# Reshaping a nanobody against an SRPBCC domain-containing protein

Our target is an SRPBCC domain-containing protein from Paracoccaceae: MNPDEITRIVDVPVSPDRAWAFFVHRFAEWWPHAHCFCGEANLDTLFIDTQAGLWGEVTRTGERRAWGTARSAEPGRALSLGWQMDATVSPWVPETDPARASLIDISFDARGAGTRVTLRHHGFSRQGEPHAQAMRDAMIGLNRWHAWLALFRLFTTQGK

Our starting binder is a nanobody of 120 residues: QVQLQESGGGLVQPGGSLRLSCTASESLLGFDAMGWYRQISGKERELVARILIYTEDTDYSDSVKGRFTITRDNTKNTVYLQMNSLKRGDTAVYYCNALRDRFGLKRDIWGQGTQVTVSS

Here is the predicted structure of the unmutated complex.
């Protein structure tokens, strides 16, 4: 059984305010577009909407598909998201009950002139078994947060 | 339809070197990982080397560590396998693989394979 918490850390060469703004406001520019429910060919854009309290994708036909809630936001410091996905099927489908969502808590801490971004994906047990185990197994891999945060870091280094 | 084109196989003496190339028909940035597998005659296909496209993290089978090196060139949509200090046991068909994993929908794309023969 994989641990109930996955922690990933990336150091980026921009201030905490900029790192947070890039993460949230430029999500569609750094997130790999193949990683969505509708598929890259059908994807129009991605969003983290802290006002509406949702994050997810918009299809080319205008359909909004939530990945979960945007539970709290503290610009320059923190972000908390719900991960409402069901990994017991392939491809994954949305988890419709936000109380079953696993949780993603992200902190942005100054380190010199840059920022340490710490992402904790936890609370997988909220989805119950076998769903919790399926999501833990899917998310521990190096092709998930490890790779996605490496893309974020790369984005922050390109002088944008 | 994504295609992988391998090249660089051939006949080489023990102790020699070869470099395999695998060129994708689209950007490498569309894949999570690429790598090389081999099939030694009479055995199942096994991982040789894998590179995560975005992090460049690499993974090698124990039998090739220190002798083989996988690299990528995003500008040429190509992954390379440098094979040094080749042994007779490295004789196999080598297959390029690309992995895309869209929210649990896993797609493995395979090349047709290239023969590497290590023989005196």
């Amino acid at each position: 059984m994989n641990p109930d918490e996955i922690t990933r850390i990336v150091d980026v060469p921009v201030s905490p305010d900029r790192a947070w703004a890039f993460f949230v406001h430029r999500f569609a520019e750094w997130w790999p577009h193949a990683h969505c429910f509708c598929g890259e060919a059908n994807l129009d854009t991605l969003f983290i909407d802290t006002q509406a309290g949702l994050w997810g994708e918009v299809t080319r036909t205008g359909e909004r598909r939530a990945w979960g809630t945007a539970r709290s936001a503290e610009p320059g410091r923190a972000l908390s998201l719900g991960w409402q996905m069901d990994a017991t099927v392939s491809p994954w489908v949305p988890e419709t009950d936000p109380a079953r969502a696993s949780l993603i808590d992200i902190s942005f801490d100054a380190r010199g002139a840059g920022t340490r971004v710490t992402l904790r994906h936890h609370g997988f047990s909220r989805q119950g078994e076998p769903h919790a185990q399926a999501m833990r197994d899917a998310m521990i891999g190096l092709n998930r947060w490890h790779a996605w945060l490496a893309l974020f870091r790369l984005f922050t280094t390109q002088g944008k | 339809q994504v295609q992988l084109q391998e090249s660089g196989g051939g006949l080489v003496q023990p102790g020699g070197s070869l470099r395999l190339s695998c060129t994708a028909s689209e950007s490498l940035l569309g894949f999570d990982a690429m790598g090389w597998y081999r099939q030694i005659s009479g055995k199942e296909r096994e991982l040789v080397a894998r590179i995560l496209i975005y992090t460049e993290d690499t993974d090698y089978s124990d039998s090739v560590k220190g002798r083989f090196t996988i690299t990528r060139d995003n500008t040429k949509n190509t992954v390379y396998l440098q094979m040094n200090s080749l042994k007779r046991g490295d004789t196999a068909v080598y297959y390029c693989n690309a992995l895309r994993d869209r929210f649990g929908l896993k797609r493995d794309i395979w090349g047709q394979g290239t023969q590497v023969t290590v023989s005196s």

Every structure and binding outcome here is computed, not measured. Numbering runs sequentially along each chain rather than by an antibody scheme.

Let's look at the site, where aromatic side chains lie among polar loops and helices. From the binder's third loop, CDR3, Phe103 nestles against target His35, Cys36, Phe37, Trp67, Met85, Trp92 and Trp148. CDR1 meets target His35 and Asn143, while CDR2 lies along target Leu142, His146 and Leu151.

Each trial makes swaps in the best binder so far, which we'll call the incumbent.

## Trial 1: Asn101 and Tyr102

What asparagine in place of Asp101 and tyrosine in place of Arg102 do to predicted binding is weaken it greatly. In CDR3, Asp101 hydrogen-bonds to target Asn143 and forms a salt bridge with target Arg144, while Arg102 rests on target Ala34. The variant has no reliable pose. Losing the charge pair may matter, but we can't separate the swaps.

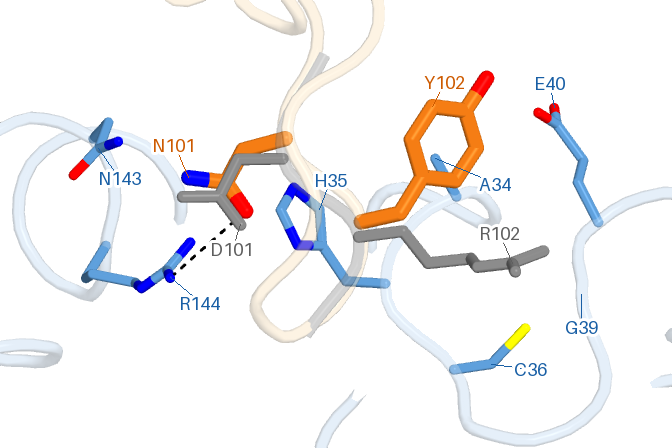
Asn101 and Tyr102 near target Ala34, Asn143 and Arg144, with old side chains gray, new ones orange and target residues blue. Throughout, dashed lines are the polar contacts of just the one model drawn; a bond that most other predictions lack is treated as absent in the text.

## Trial 2: Asn57 and Glu101

On this prediction, asparagine in place of Asp57 and glutamate in place of Asp101 would make binding weaker. Position 57, in CDR2, loses its hydrogen bond to target His146. Glu101 keeps the salt bridge but drops the hydrogen bonds to target Asn143 and Arg144, so length may matter alongside charge.

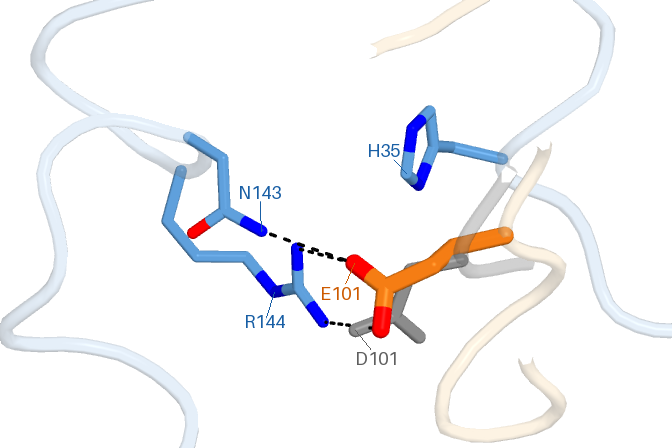
Glutamate in place of Asp101, near target His35, Asn143 and Arg144.

## Trial 3: Met54 and Ser103

Relative to the incumbent, methionine in place of Tyr54 and serine in place of Phe103 make a far poorer predicted binder. Tyr54, in CDR2, leans on target Leu151, and Phe103 fills the aromatic pocket. The variant can't be placed confidently, plausibly because small, polar serine leaves that pocket empty.

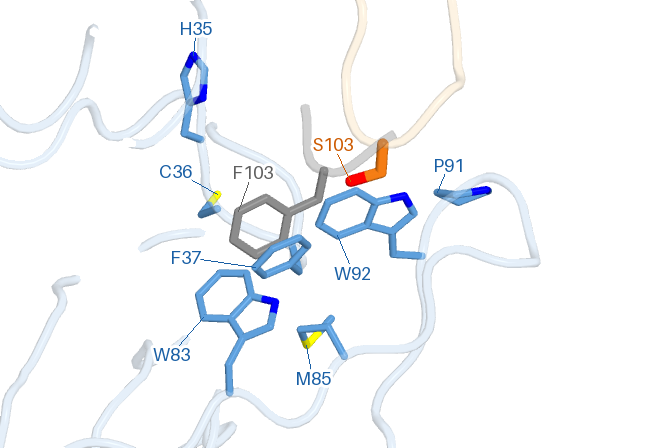
Serine in place of Phe103, near target Phe37, Met85 and Trp92.

## Trial 4: Tyr103 and Arg104

Tyrosine in place of Phe103 and arginine in place of Gly104 weaken predicted binding sharply. The original residues make backbone hydrogen bonds to target Trp92 and Ser90, respectively. Either the added hydroxyl or arginine's bulk could disturb this close fit, and we have no trustworthy pose to tell us which.

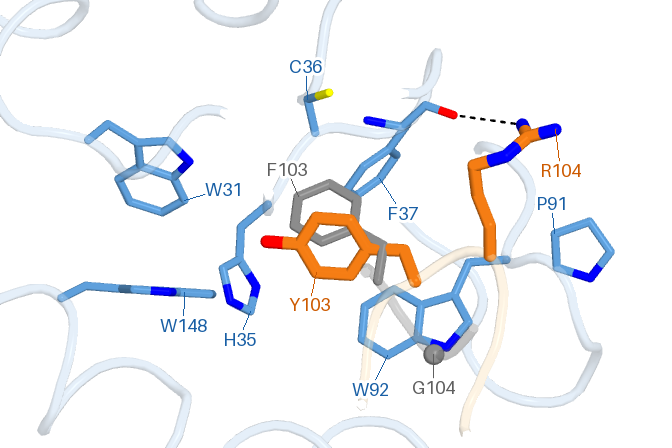
Tyr103 and Arg104 near target Phe37, Pro91 and Trp92.

## Trial 5: Met52 and Phe104

On this prediction, methionine in place of Leu52 and phenylalanine in place of Gly104 would make binding much weaker. Leu52, in CDR2, touches target Leu142, and methionine preserves its greasy character. The pose is uncertain, but suspicion falls on position 104, where a large side chain may not fit.

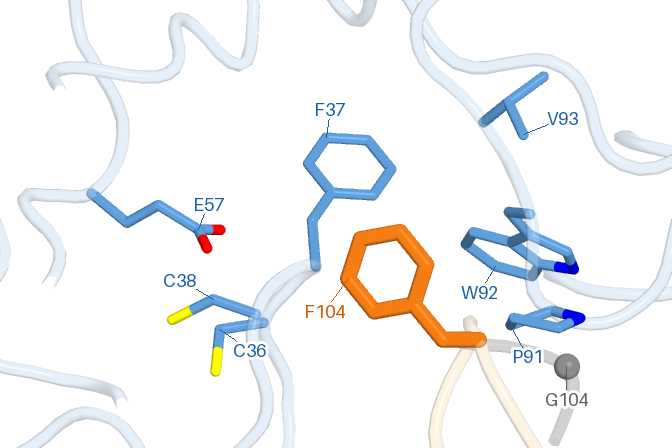
Phenylalanine in place of Gly104, overlaid on the incumbent's pose near target Phe37, Pro91 and Trp92.

## Trial 6: Gly103 and Glu105

Relative to the incumbent, glycine in place of Phe103 and glutamate in place of Leu105 give a much poorer predicted binder. We remove the pocket's ring and put a charge where leucine lies against target Pro91. No dependable pose emerges, consistent with lost hydrophobic packing.

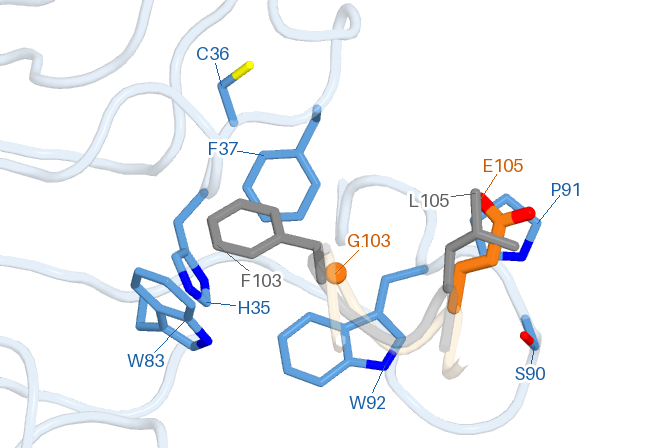
Gly103 and Glu105 near target Phe37, Pro91 and Trp92.

## Trial 7: Ala32 and Gln54

What alanine in place of Asp32 and glutamine in place of Tyr54 do to modelled binding is weaken it. In CDR1, alanine can't reproduce Asp32's side-chain hydrogen bond to target His35, and glutamine offers target Leu151 less nonpolar surface. Either could contribute, though the new contacts are unresolved.

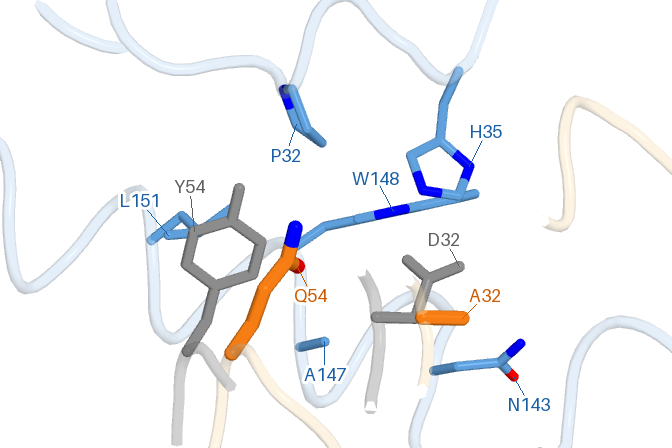
Ala32 and Gln54 near target His35, Asn143 and Leu151.

## Trial 8: Ser30 and Gly102

On this prediction, serine in place of Gly30 and glycine in place of Arg102 would make binding stronger. Position 30, in CDR1, has no lasting target contact either way. Position 102 trades packing on target Ala34 for a backbone hydrogen bond to target Arg144, and binder Arg100 gains a salt bridge to target Glu40. Perhaps shedding bulk lets CDR3 settle. We carry both swaps forward.

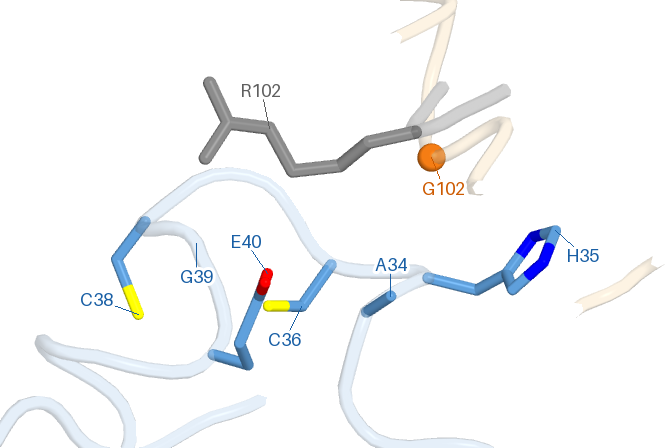
Glycine in place of Arg102, near target Ala34, His35 and Glu40.

## Trial 9: Tyr52 and Met54

Relative to the incumbent, tyrosine in place of Leu52 and methionine in place of Tyr54 make a better predicted binder. Position 52 still touches target Leu142. Position 54 keeps target Ala147 and Leu151 but leaves target Pro32. Those contacts hardly explain the gain, although binder Asp32 now packs against and hydrogen-bonds to target Asn143. Both swaps stay, and Met54's presence here points to Ser103 as the likelier problem in trial 3.

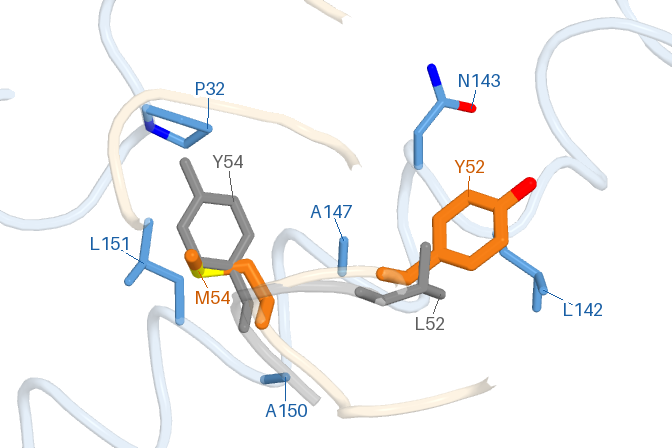
Tyr52 and Met54 near target Leu142, Ala147 and Leu151.

## Trial 10: Arg55 and Pro103

Arginine in place of Thr55 and proline in place of Phe103 weaken computed binding severely. The nanobody docks differently, with CDR2 position 55 moving from target His146 to Asp137. Proline reaches only part of the pocket and, lacking an amide hydrogen, may be unable to pair with target Trp92: that backbone hydrogen bond disappears.

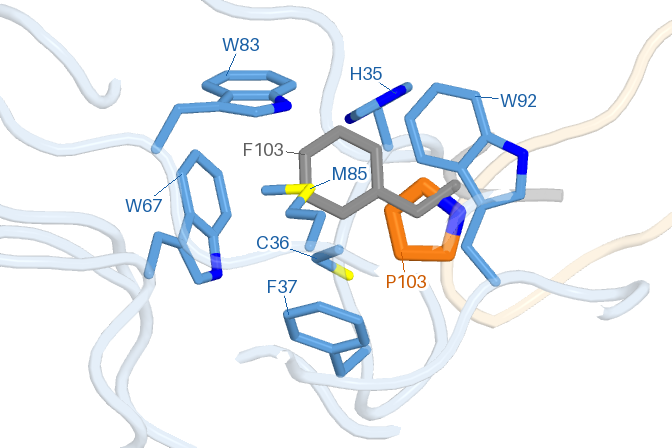
Proline in place of Phe103, near target Phe37, Trp67 and Trp92.

## Trial 11: Arg102 and Asn105

On this prediction, arginine in place of Gly102 and asparagine in place of Leu105 would make binding weaker. Arginine contacts target Ala34 and His35 but gives up the backbone bond to target Arg144. Binder Asp32 and Asp101 lose hydrogen bonds to that histidine, and binder Arg100 loses its salt bridge. Position 105 only grazes target Pro91 either way, so crowding at 102 seems the likelier cause.

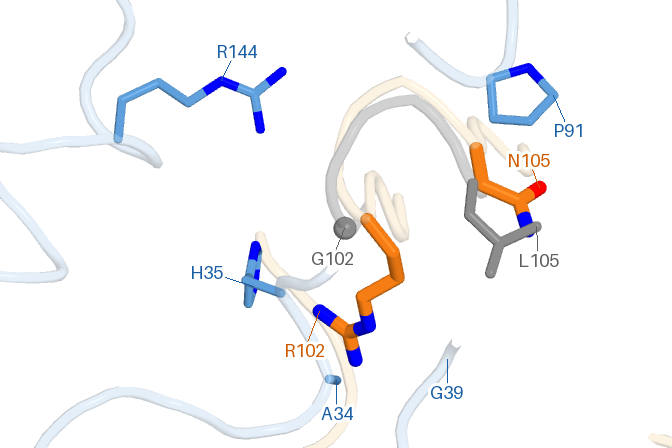
Arg102 and Asn105 near target Ala34, His35 and Pro91.

## Trial 12: Gly103 and Tyr107

Relative to the incumbent, glycine in place of Phe103 and tyrosine in place of Arg107 make a far poorer predicted binder. CDR3 gives up both its pocket-filling ring and Arg107's salt bridge to target Glu40. Either loss could explain why no convincing pose appears.

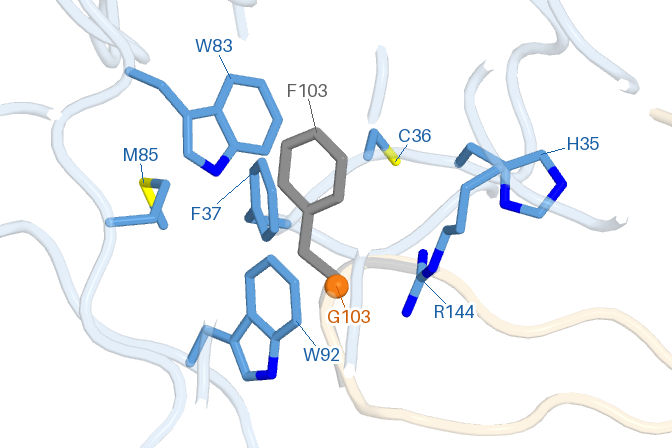
Glycine in place of Phe103, near target Phe37, Trp83 and Trp92.

## Trial 13: Asp52 and Ser102

What aspartate in place of Tyr52 and serine in place of Gly102 do to predicted binding is strengthen it. Position 52 exchanges packing on target Leu142 for a hydrogen bond to target Asn143. Ser102 drops the bond to target Arg144, but hydrogen-bonds to target His35 and the backbone of target Ala34. Short polar groups seem to suit these loops.

The pose also shifts. Binder Leu29 reaches target Ala150 and Leu151, binder Met54 leaves that leucine, and binder Asp32 trades its hydrogen bonds for a salt bridge to target Arg144. We keep both swaps.

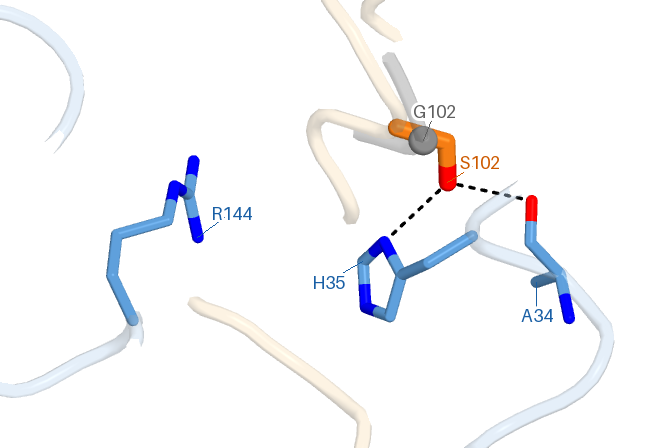
Serine in place of Gly102, near target Ala34, His35 and Arg144.

## Trial 14: Ser32 and Gly101

On this prediction, serine in place of Asp32 and glycine in place of Asp101 would make binding far weaker. Ser32 loses the salt bridge to target Arg144, and position 101's backbone bond moves from that arginine to target His35. Binder Asp52 and Met54 also let go of target Asn143. Together, the two aspartates probably support this polar network.

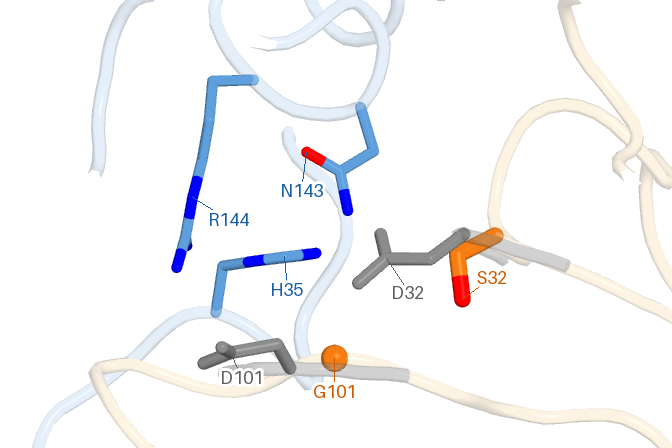
Ser32 and Gly101 near target His35, Asn143 and Arg144.

## Trial 15: Ala102 and Val103

Relative to the incumbent, alanine in place of Ser102 and valine in place of Phe103 make a poorer predicted binder. Alanine touches target Ala34 and His35 without serine's hydrogen bonds. Valine keeps the backbone bond to target Trp92 but falls short of target Trp31, Phe37, Trp67, Trp83 and Met85. Being hydrophobic is apparently not enough to fill this pocket.

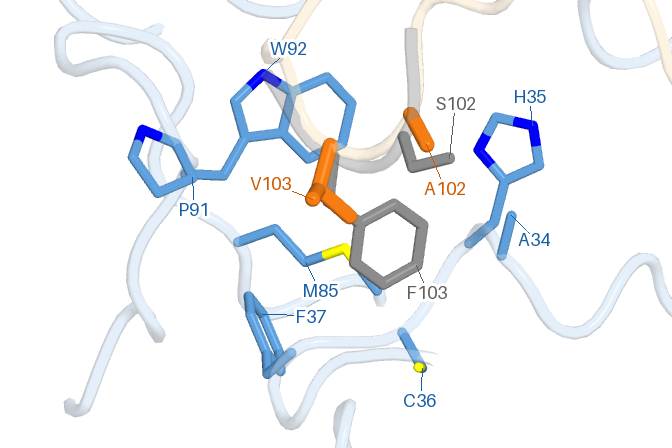
Ala102 and Val103 near target His35, Phe37 and Trp92.

## Trial 16: Ala29 and Met31

Alanine in place of Leu29 and methionine in place of Phe31 weaken predicted binding. In CDR1, Ala29 retains target Leu151 but loses target Ala150, while position 31 merely brushes target Asn143 before and after. Reduced helix packing is a plausible cause, though Phe31 might also shape the loop.

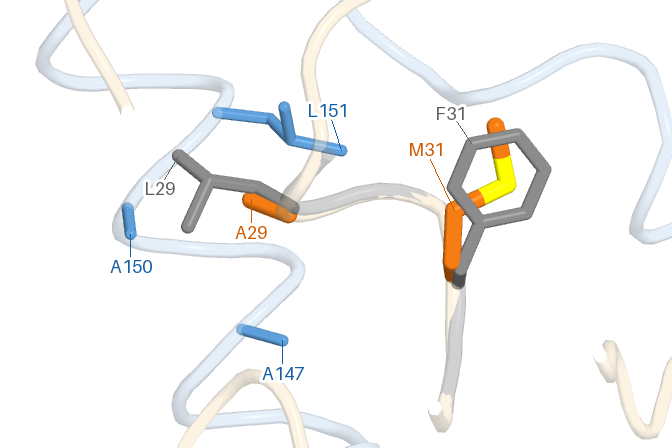
Ala29 and Met31 with target Ala147, Ala150 and Leu151.

## Trial 17: Tyr103 and Phe105

On this prediction, tyrosine in place of Phe103 and phenylalanine in place of Leu105 would leave binding about the same. Tyrosine preserves the pocket contacts and backbone bond, while Phe105 sits more fully against target Pro91. That suggests Arg104 is the trouble in trial 4, although the surrounding design differs. The incumbent stays.

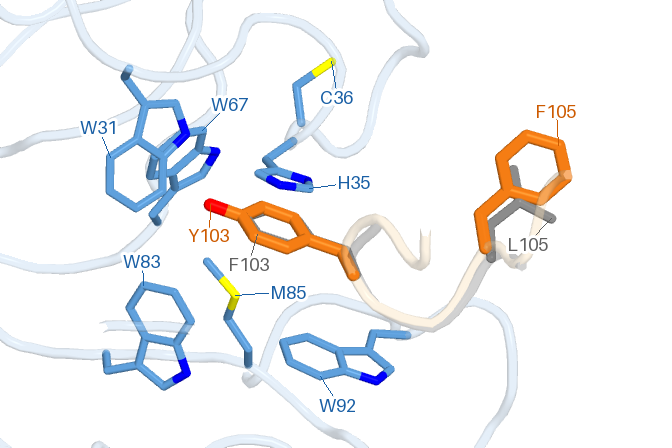
Tyr103 and Phe105 with target Trp31, Trp67, Trp83 and Trp92.

## The design and its interface

Our best design comes from trial 13 and is predicted to bind far better than the start. It carries serine in place of Gly30, aspartate in place of Leu52, methionine in place of Tyr54 and serine in place of Arg102.

Here is its sequence: QVQLQESGGGLVQPGGSLRLSCTASESLLSFDAMGWYRQISGKERELVARIDIMTEDTDYSDSVKGRFTITRDNTKNTVYLQMNSLKRGDTAVYYCNALRDSFGLKRDIWGQGTQVTVSS

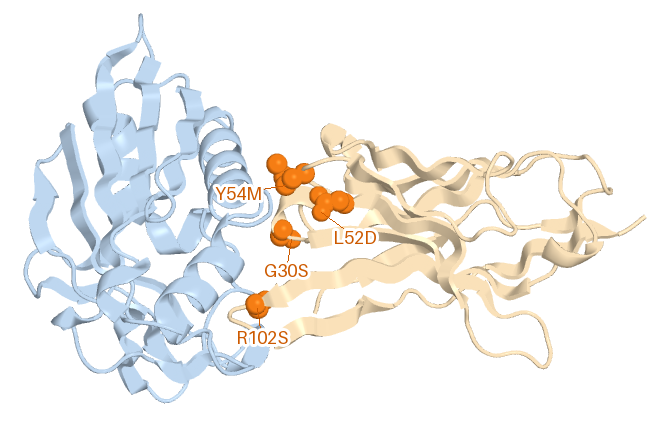
The final complex, with the target pale blue, the binder pale orange and side chains that differ from the start as orange spheres.

So what does this target want? Because the swaps come in pairs, each position's role remains an inference. Above all, the predictions favor an aromatic ring at binder position 103, phenylalanine or apparently tyrosine, with its backbone bonded to target Trp92. They favor small neighbors for it: glycine at 104 and a hydrogen-bonding serine at 102.

Around that anchor, they favor binder aspartates at 32, 52 and 101 facing target Asn143 and Arg144, and binder Arg100 opposite target Glu40. Nonpolar side chains at binder positions 29 and 54 cover the nearby helix. On these predictions, we should avoid shrinking 103, adding bulk at 102 or 104, and stripping the acidic groups from around target Arg144.